# Side-chain replacements in a minibinder against DNA polymerase III subunit chi

A phenylalanine in a target loop, met by side chains from two helices of the starting binder, was the most distinctive residue of this site. A tryptophan, a histidine and an arginine also lined it. The target was the chi subunit of DNA polymerase III from Sphingomonadales, possibly a single domain of it, and the binder was a 69-residue minibinder. All structures and outcomes here were computed, and none was measured.

Target sequence: MQADFYLLETGGPELALAPLAGKVLETGGRLLVVAGEAGARERISQALWSAGATSFLANGIAGGDHDARQPILIAQDVAPANGARFLALADGVWREPGEGDFDRVLLVFGEAERAAARETWRLLKGREGWACRFYRREGRKWTQAG

Starting design: NDDEEEEEEEESLYSQVVKVLKKLEDPSKEVKQFAFVMDFPKDERVKYLRYFLKYVRGVVAEQEAKRAQ

Structure prediction before any mutation:
């Protein structure tokens, strides 16, 4: 299992989510985005819809009648109702993937969640079968820093 | 009534999307995306069409800017 840690020093989680979503959708894959706050889920949804003049990151907030068909599903909990194999935890709160069949999990966190993310990193690094990578933004690019 | 107004807006958006797609030199990707939008259930389709129209207008604008260079 691979966990990728994305530090947001400025801006919102869409800075990590939009490039990821673009790559996932390009391969025909699906993404589950998880954030606990309803306002955060709404902001993420709007940001992905507006993520560039020539991008089309179609998405929906979970709980409607169309969850199963969303290419990007934005939910309160880890429940991949759209069949996603990629999970993004977009509010800095670690949630165990559980029995969900994910190929990769991302944790996107800001300064307020940094201490908790460091503890999660230590936990996962000690867990058998897990690999962790750390990314920071340099200019407009995400670069691996650990 | 509300159902009739939504149907009229959907038809207007559909017509506008078709007109914009005809401006693309190679619309093959956008036609597939349009099919996804039109296959979406009726109760959400107008929302997706509004976003899609904005998107394809952006693609046309980028194409036109490159041609002007």
């Amino acid at each position: 299992m691979q966990a990728d840690f994305y530090l947001l020093e400025t801006g919102g989680p869409e800075l990590a989510l939009a490039p990821l979503a673009g790559k996932v959708l390009e391969t025909g894959g699906r993404l589950l985005v998880v954030a606990g706050e309803a306002g955060a889920r709404e902001r993420i949804s709007q940001a992905l819809w507006s993520a560039g003049a020539t991008s089309f990151l179609a998405n929906g907030i979970a709980g409607g009648d169309h969850d199963a068909r969303q290419p990007i599903l934005i939910a309160q909990d880890v429940a991949p109702a759209n069949g996603a194999r990629f999970l993004a935890l977009a509010d800095g709160v670690w949630r165990e993937p559980g029995e969900g069949d994910f190929d990769r999990v991302l944790l996107v966190f800001g300064e307020a969640e940094r201490a908790a993310a460091r503890e999660t990193w230590r936990l996962l690094k000690g867990r058998e079968g897990w690999a962790c990578r750390f990314y920071r933004r340099e200019g407009r690019k995400w670069t691996q820093a650990g | 009534n509300d159902d009739e107004e939504e149907e009229e807006e959907e038809e207007s958006l559909y017509s506008q999307v078709v007109k914009v797609l005809k401006k693309l030199e190679d619309p093959s990707k956008e036609v597939k995306q349009f099919a996804f939008v039109m296959d979406f259930p009726k109760d959400e389709r107008v929302k997706y069409l509004r976003y899609f129209l904005k998107y394809v207008r952006g693609v046309v604008a980028e194409q036109e800017a490159k041609r002007a260079q």

Each variant was made from, and compared with, the best design up to that point, called the working design. Residues belong to the binder unless marked as the target's.

## 1. Y to F at position 48

Y48, in helix 3, lay against target W49 and hydrogen-bonded to target Q70 and the backbone of target N59. Replacing it with F left predicted binding about the same, and the starting design was retained. F48 lost both hydrogen bonds but touched target W49 and A58, so added nonpolar contact may have offset the missing hydroxyl.

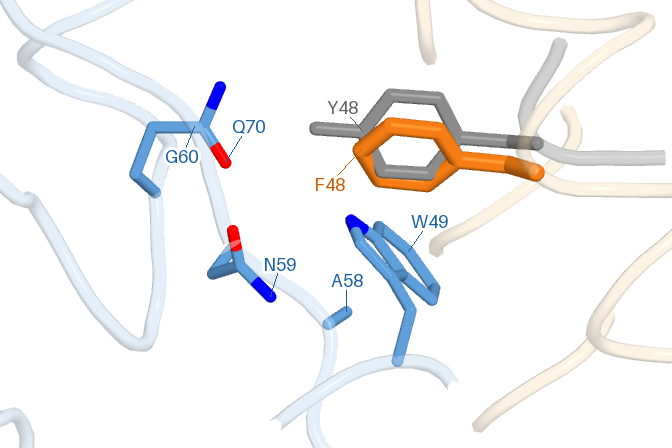
Y to F at position 48, with the old side chain in gray, the new one in orange, and target W49, A58, N59 and Q70 in blue. Only one of the repeated predictions is pictured each time, with dashes for its possible hydrogen bonds; only those that persist from model to model count as bonds in the text.

## 2. Q to H at position 33 and Y to H at position 51

Q33, in helix 2, only grazed target F56, while Y51, in helix 3, rested on target W49. The modelled interface improved greatly, and this variant became the working design. H33 settled against target F56 and H51 stayed on target W49, although F40 lost contact with target Q70. Compact rings may suit both aromatic partners, but neither replacement could be credited alone.

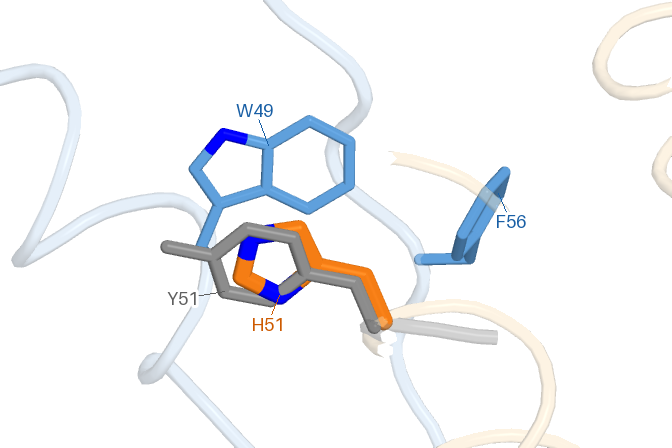
Y to H at position 51, with target W49 and F56.

## 3. D to R at position 39 and H to N at position 51

D39, in helix 2, made a salt bridge and a backbone hydrogen bond with target R69, and H51 touched target W49. Together the replacements were predicted to impair binding severely and were dropped. R39 kept only the backbone bond, N51 still met target W49, and F40 regained target Q70. Repulsion between the arginines, loss of the ring at position 51, or both could have been responsible.

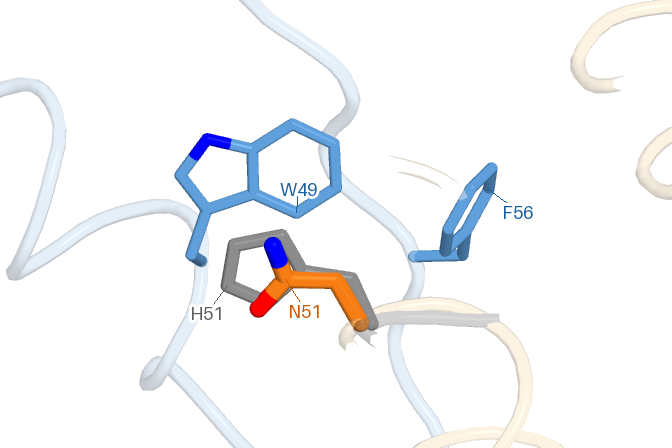
H to N at position 51, with target W49 and F56.

## 4. H to Y at position 33 and Y to L at position 48

H33 sat against target F56, and Y48 contacted target W49 while bonding to target N59 and Q70. The modelled interface deteriorated, so the working design stood. Both new residues kept their aromatic partners and F40 reached target Q70, but L48 made neither hydrogen bond. That loss may have mattered, as may the larger ring at position 33.

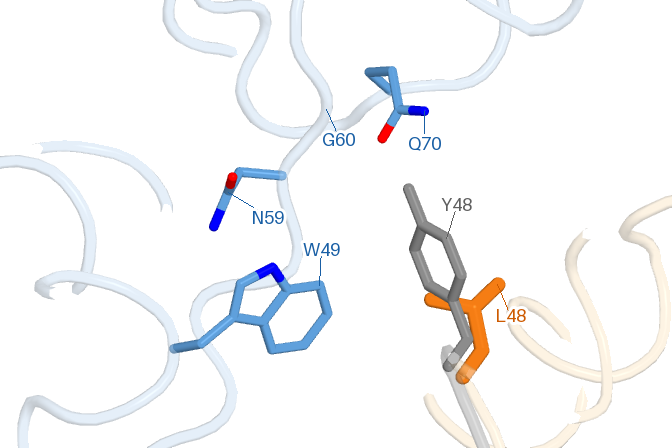
Y to L at position 48, with target W49, N59 and Q70.

## 5. Y to S at position 48 and H to T at position 51

Both original rings leaned on target W49, with Y48 also bonded to target N59 and Q70. This variant was predicted to impair binding greatly and was discarded. It could not be placed reliably on the target, so its contacts were unknown. Two short polar side chains plausibly offered too little surface to the tryptophan.

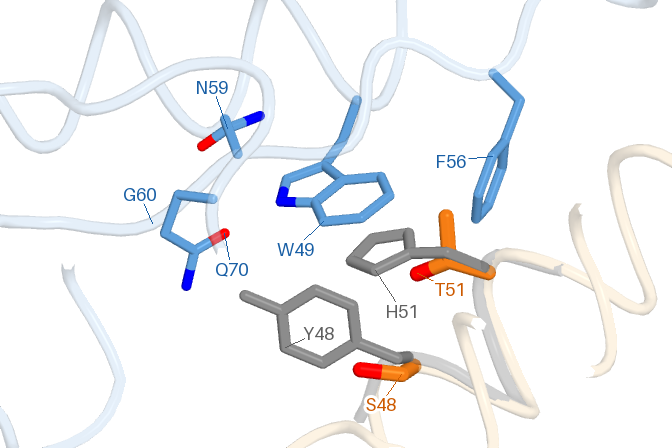
Y to S at position 48 and H to T at position 51, laid onto the working design's pose, with target W49, F56, N59 and Q70.

## 6. D to Q at position 43 and F to Y at position 52

D43, in the loop between helices 2 and 3, brushed target H66, and F52, in helix 3, pressed against target F56. The replacements were predicted to impair binding, and neither was kept. Q43 had no consistent target contact, while Y52 remained on target F56. A hydroxyl may be costly in that nonpolar contact, although the loop replacement could also have contributed.

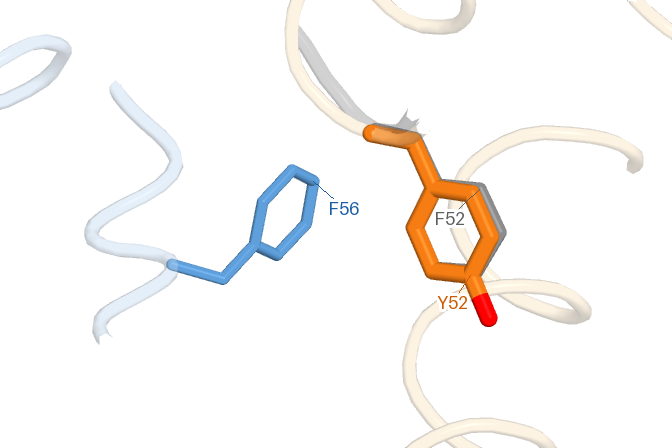
F to Y at position 52, with target F56.

## 7. E to P at position 44 and F to L at position 52

Loop residue E44 lay against target H66, and F52 against target F56. A large deterioration of the modelled interface followed, leaving the working design unchanged. No dependable binding arrangement emerged. Proline restricts the backbone and may have distorted the loop, while leucine would have given up a pairing of aromatic rings.

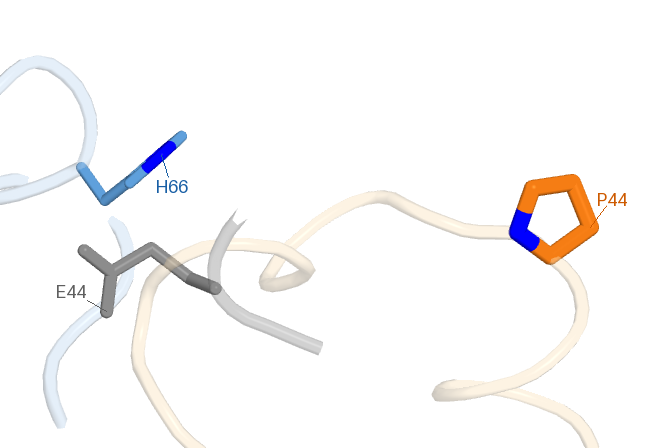
E to P at position 44, laid onto the working design's pose, with target H66.

## 8. F to Y at position 52 and E to Q at position 62

F52 touched target F56, and E62, farther along helix 3, touched target T54. The modelled interface deteriorated sharply, and the variant was set aside. Its position on the target was too uncertain for contacts to explain the result. The added hydroxyl and the lost negative charge were both possible causes.

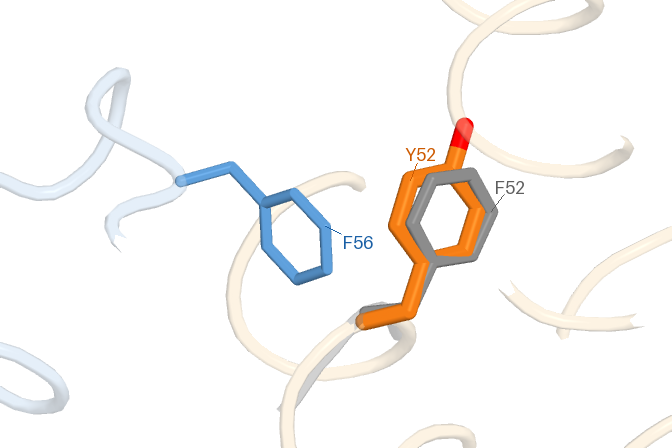
F to Y at position 52, beside target F56.

## 9. D to T at position 39 and H to Y at position 51

D39 held target R69 through its salt bridge and backbone bond, and H51 rested on target W49. This pair, which restored the original tyrosine, was predicted to impair binding and was not adopted. T39 retained just the backbone bond, Y51 met target W49, and Y48 lost its bond to target N59. The result was compatible with a preference for histidine at position 51, but the branched threonine may also have suited helix 2 poorly.

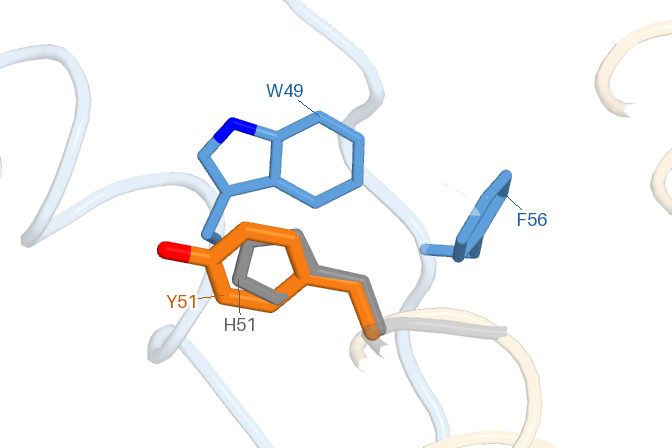
H to Y at position 51, with target W49 and F56.

## 10. Y to F at position 48

Y48 still lay on target W49 and bonded to target N59 and Q70, now in a binder carrying H33 and H51. On its replacement by F, the modelled interface deteriorated, so tyrosine stayed. As in variant 1, F48 touched target W49 and A58 without either hydrogen bond. The hydroxyl apparently mattered more in this background, though the contacts did not show why.

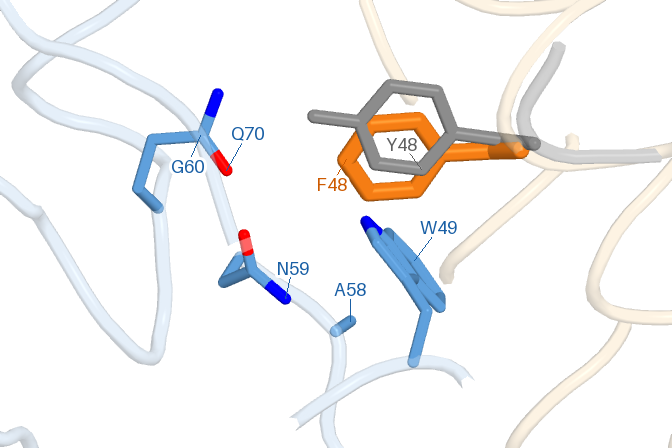
Y to F at position 48, with target W49, A58, N59 and Q70.

## 11. F to L at position 52 and E to R at position 62

F52 and E62 contacted target F56 and T54, respectively. Replacing both was predicted to impair binding heavily, and the working design was retained. L52 nevertheless stayed on target F56, while R62 touched target A53 and T54 and hydrogen-bonded to the backbone of the former. Y55 also reached target A53. These gains seemingly failed to compensate for the lost ring, the reversed charge, or both.

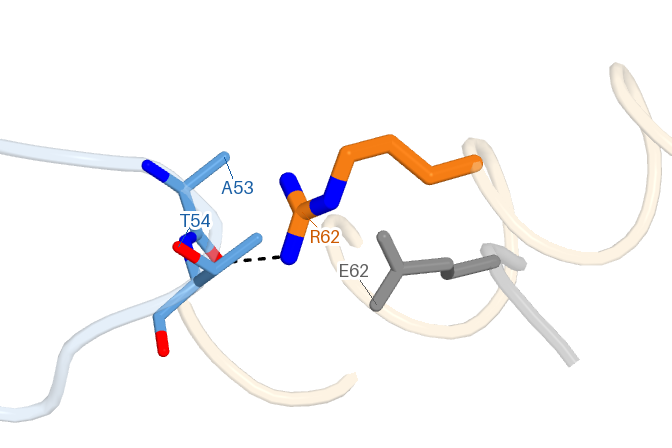
E to R at position 62, with target A53 and T54.

## 12. E to V at position 30 and D to S at position 39

E30, in helix 2, had no lasting contact with the target, whereas D39 made its salt bridge and backbone bond with target R69. The variant was predicted to improve binding and became the working design. V30 likewise had no stable partner, and S39 kept only the backbone bond. The salt bridge thus appeared dispensable here, but the contacts did not explain the gain or assign it to either replacement.

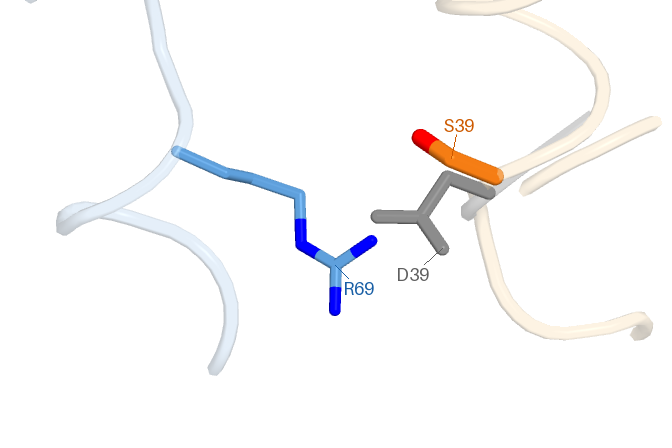
D to S at position 39, with target R69.

## 13. L to I at position 24 and Y to F at position 48

Loop residue L24 made no regular target contact. Y48 lay on target W49 and by now hydrogen-bonded only to target Q70. With both replaced, the modelled interface deteriorated greatly, and neither replacement was carried forward. I24 found no consistent partner, and F48 again met target W49 and A58. Loss of the remaining hydrogen bond probably contributed, though an effect of I24 on the binder's fold could not be excluded.

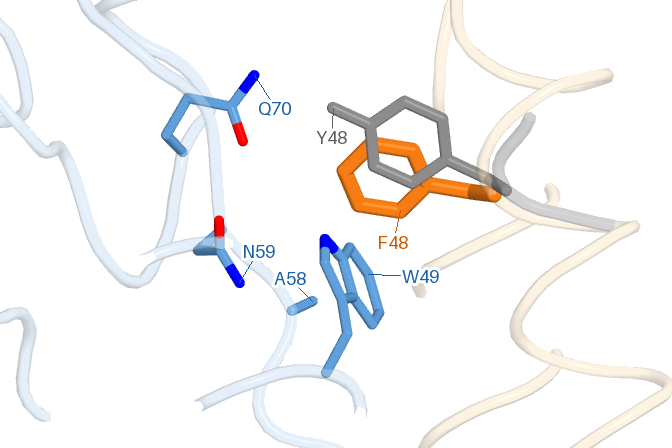
Y to F at position 48, among target W49, A58, N59 and Q70.

## 14. F to Y at position 52 and V to Y at position 59

In helix 3, F52 rested on target F56 and V59 on target T54. The two tyrosines were predicted to impair binding and were dropped. Y52 kept its partner, but Y59 left target T54 and only skimmed target A53, perhaps being too bulky for the valine's place. All three variants with Y52 had fared worse, though each carried a second replacement.

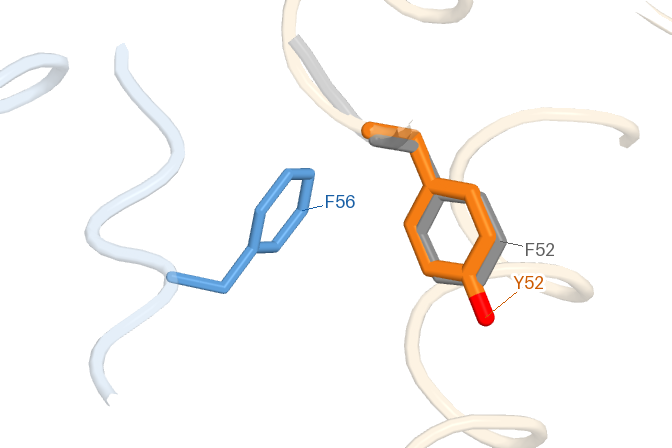
F to Y at position 52, shown with target F56.

## 15. F to D at position 36 and E to Q at position 62

F36, in helix 2, covered target A58 and P71, while E62 touched target T54. The modelled interface deteriorated severely, and the working design stood. D36 made no stable target contact, Q62 stayed on target T54, and F40 exchanged target H66 for target Q70. Substituting a short, charged side chain for a ring on a nonpolar patch was a likely cause, although Q62 may have shared responsibility.

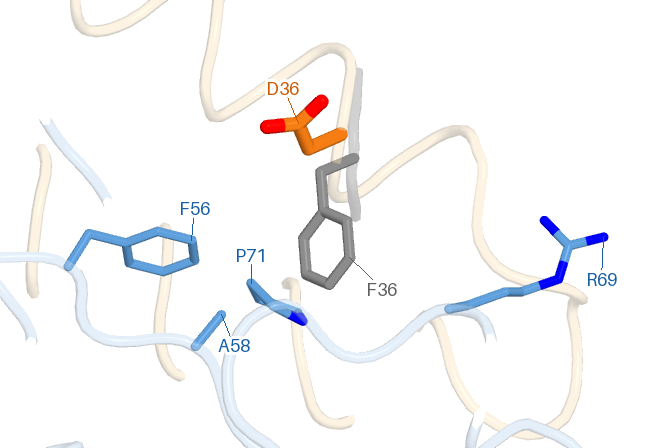
F to D at position 36, with target F56, A58, R69 and P71.

## 16. E to A at position 44

E44 lay against target H66 from the loop preceding helix 3. This single replacement was predicted to improve binding and was kept. A44 preserved the contact, suggesting that the long, charged side chain was unnecessary. A methyl group may meet the histidine at less cost in flexibility and hydration, without constraining the backbone as proline would.

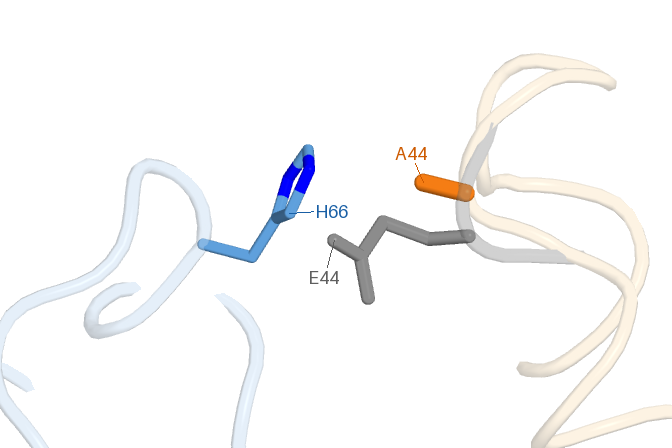
E to A at position 44, with target H66.

## The final design and what the predictions favored

Variant 16 was the best design overall, with a confidently modelled interface and greatly improved predicted binding relative to the start. It carried E to V at position 30, Q to H at position 33, D to S at position 39, E to A at position 44 and Y to H at position 51.

Final design: NDDEEEEEEEESLYSQVVKVLKKLEDPSKVVKHFAFVMSFPKDARVKYLRHFLKYVRGVVAEQEAKRAQ

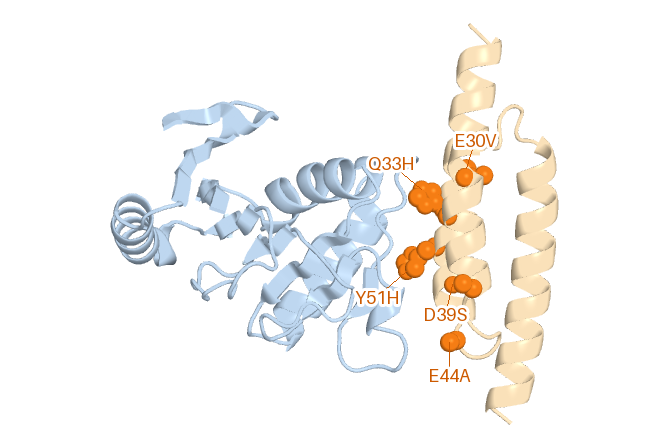
The final complex, with the target in pale blue, the binder in pale orange and the side chains that differ from the start as orange spheres.

The predictions favored rings against the site's tryptophan and phenylalanine. Target F56 was met by H33, F52 and Y55 together with the nonpolar V37, and target W49 by Y48 and H51. Tyrosine, able to hydrogen-bond to target Q70, was preferred at position 48 once the two histidines, introduced as a pair, were present. F36 supplied a large nonpolar surface to target A58, R69 and P71.

Around this core, the favored design placed F40, P41 and a small alanine at position 44 against target H66, and V59 and E62 against target T54. A small polar serine sufficed at position 39, alongside V30, and in the final model it made a further hydrogen bond to target R69 besides the backbone one.

The predictions disfavored losing the hydroxyl at position 48 in the improved binder. On the less direct evidence of paired replacements, they also argued against removing the rings at positions 36, 48, 51 and 52, and against arginine at 39, proline at 44, tyrosine at 52 or 59, and loss of the acidic side chain at 62.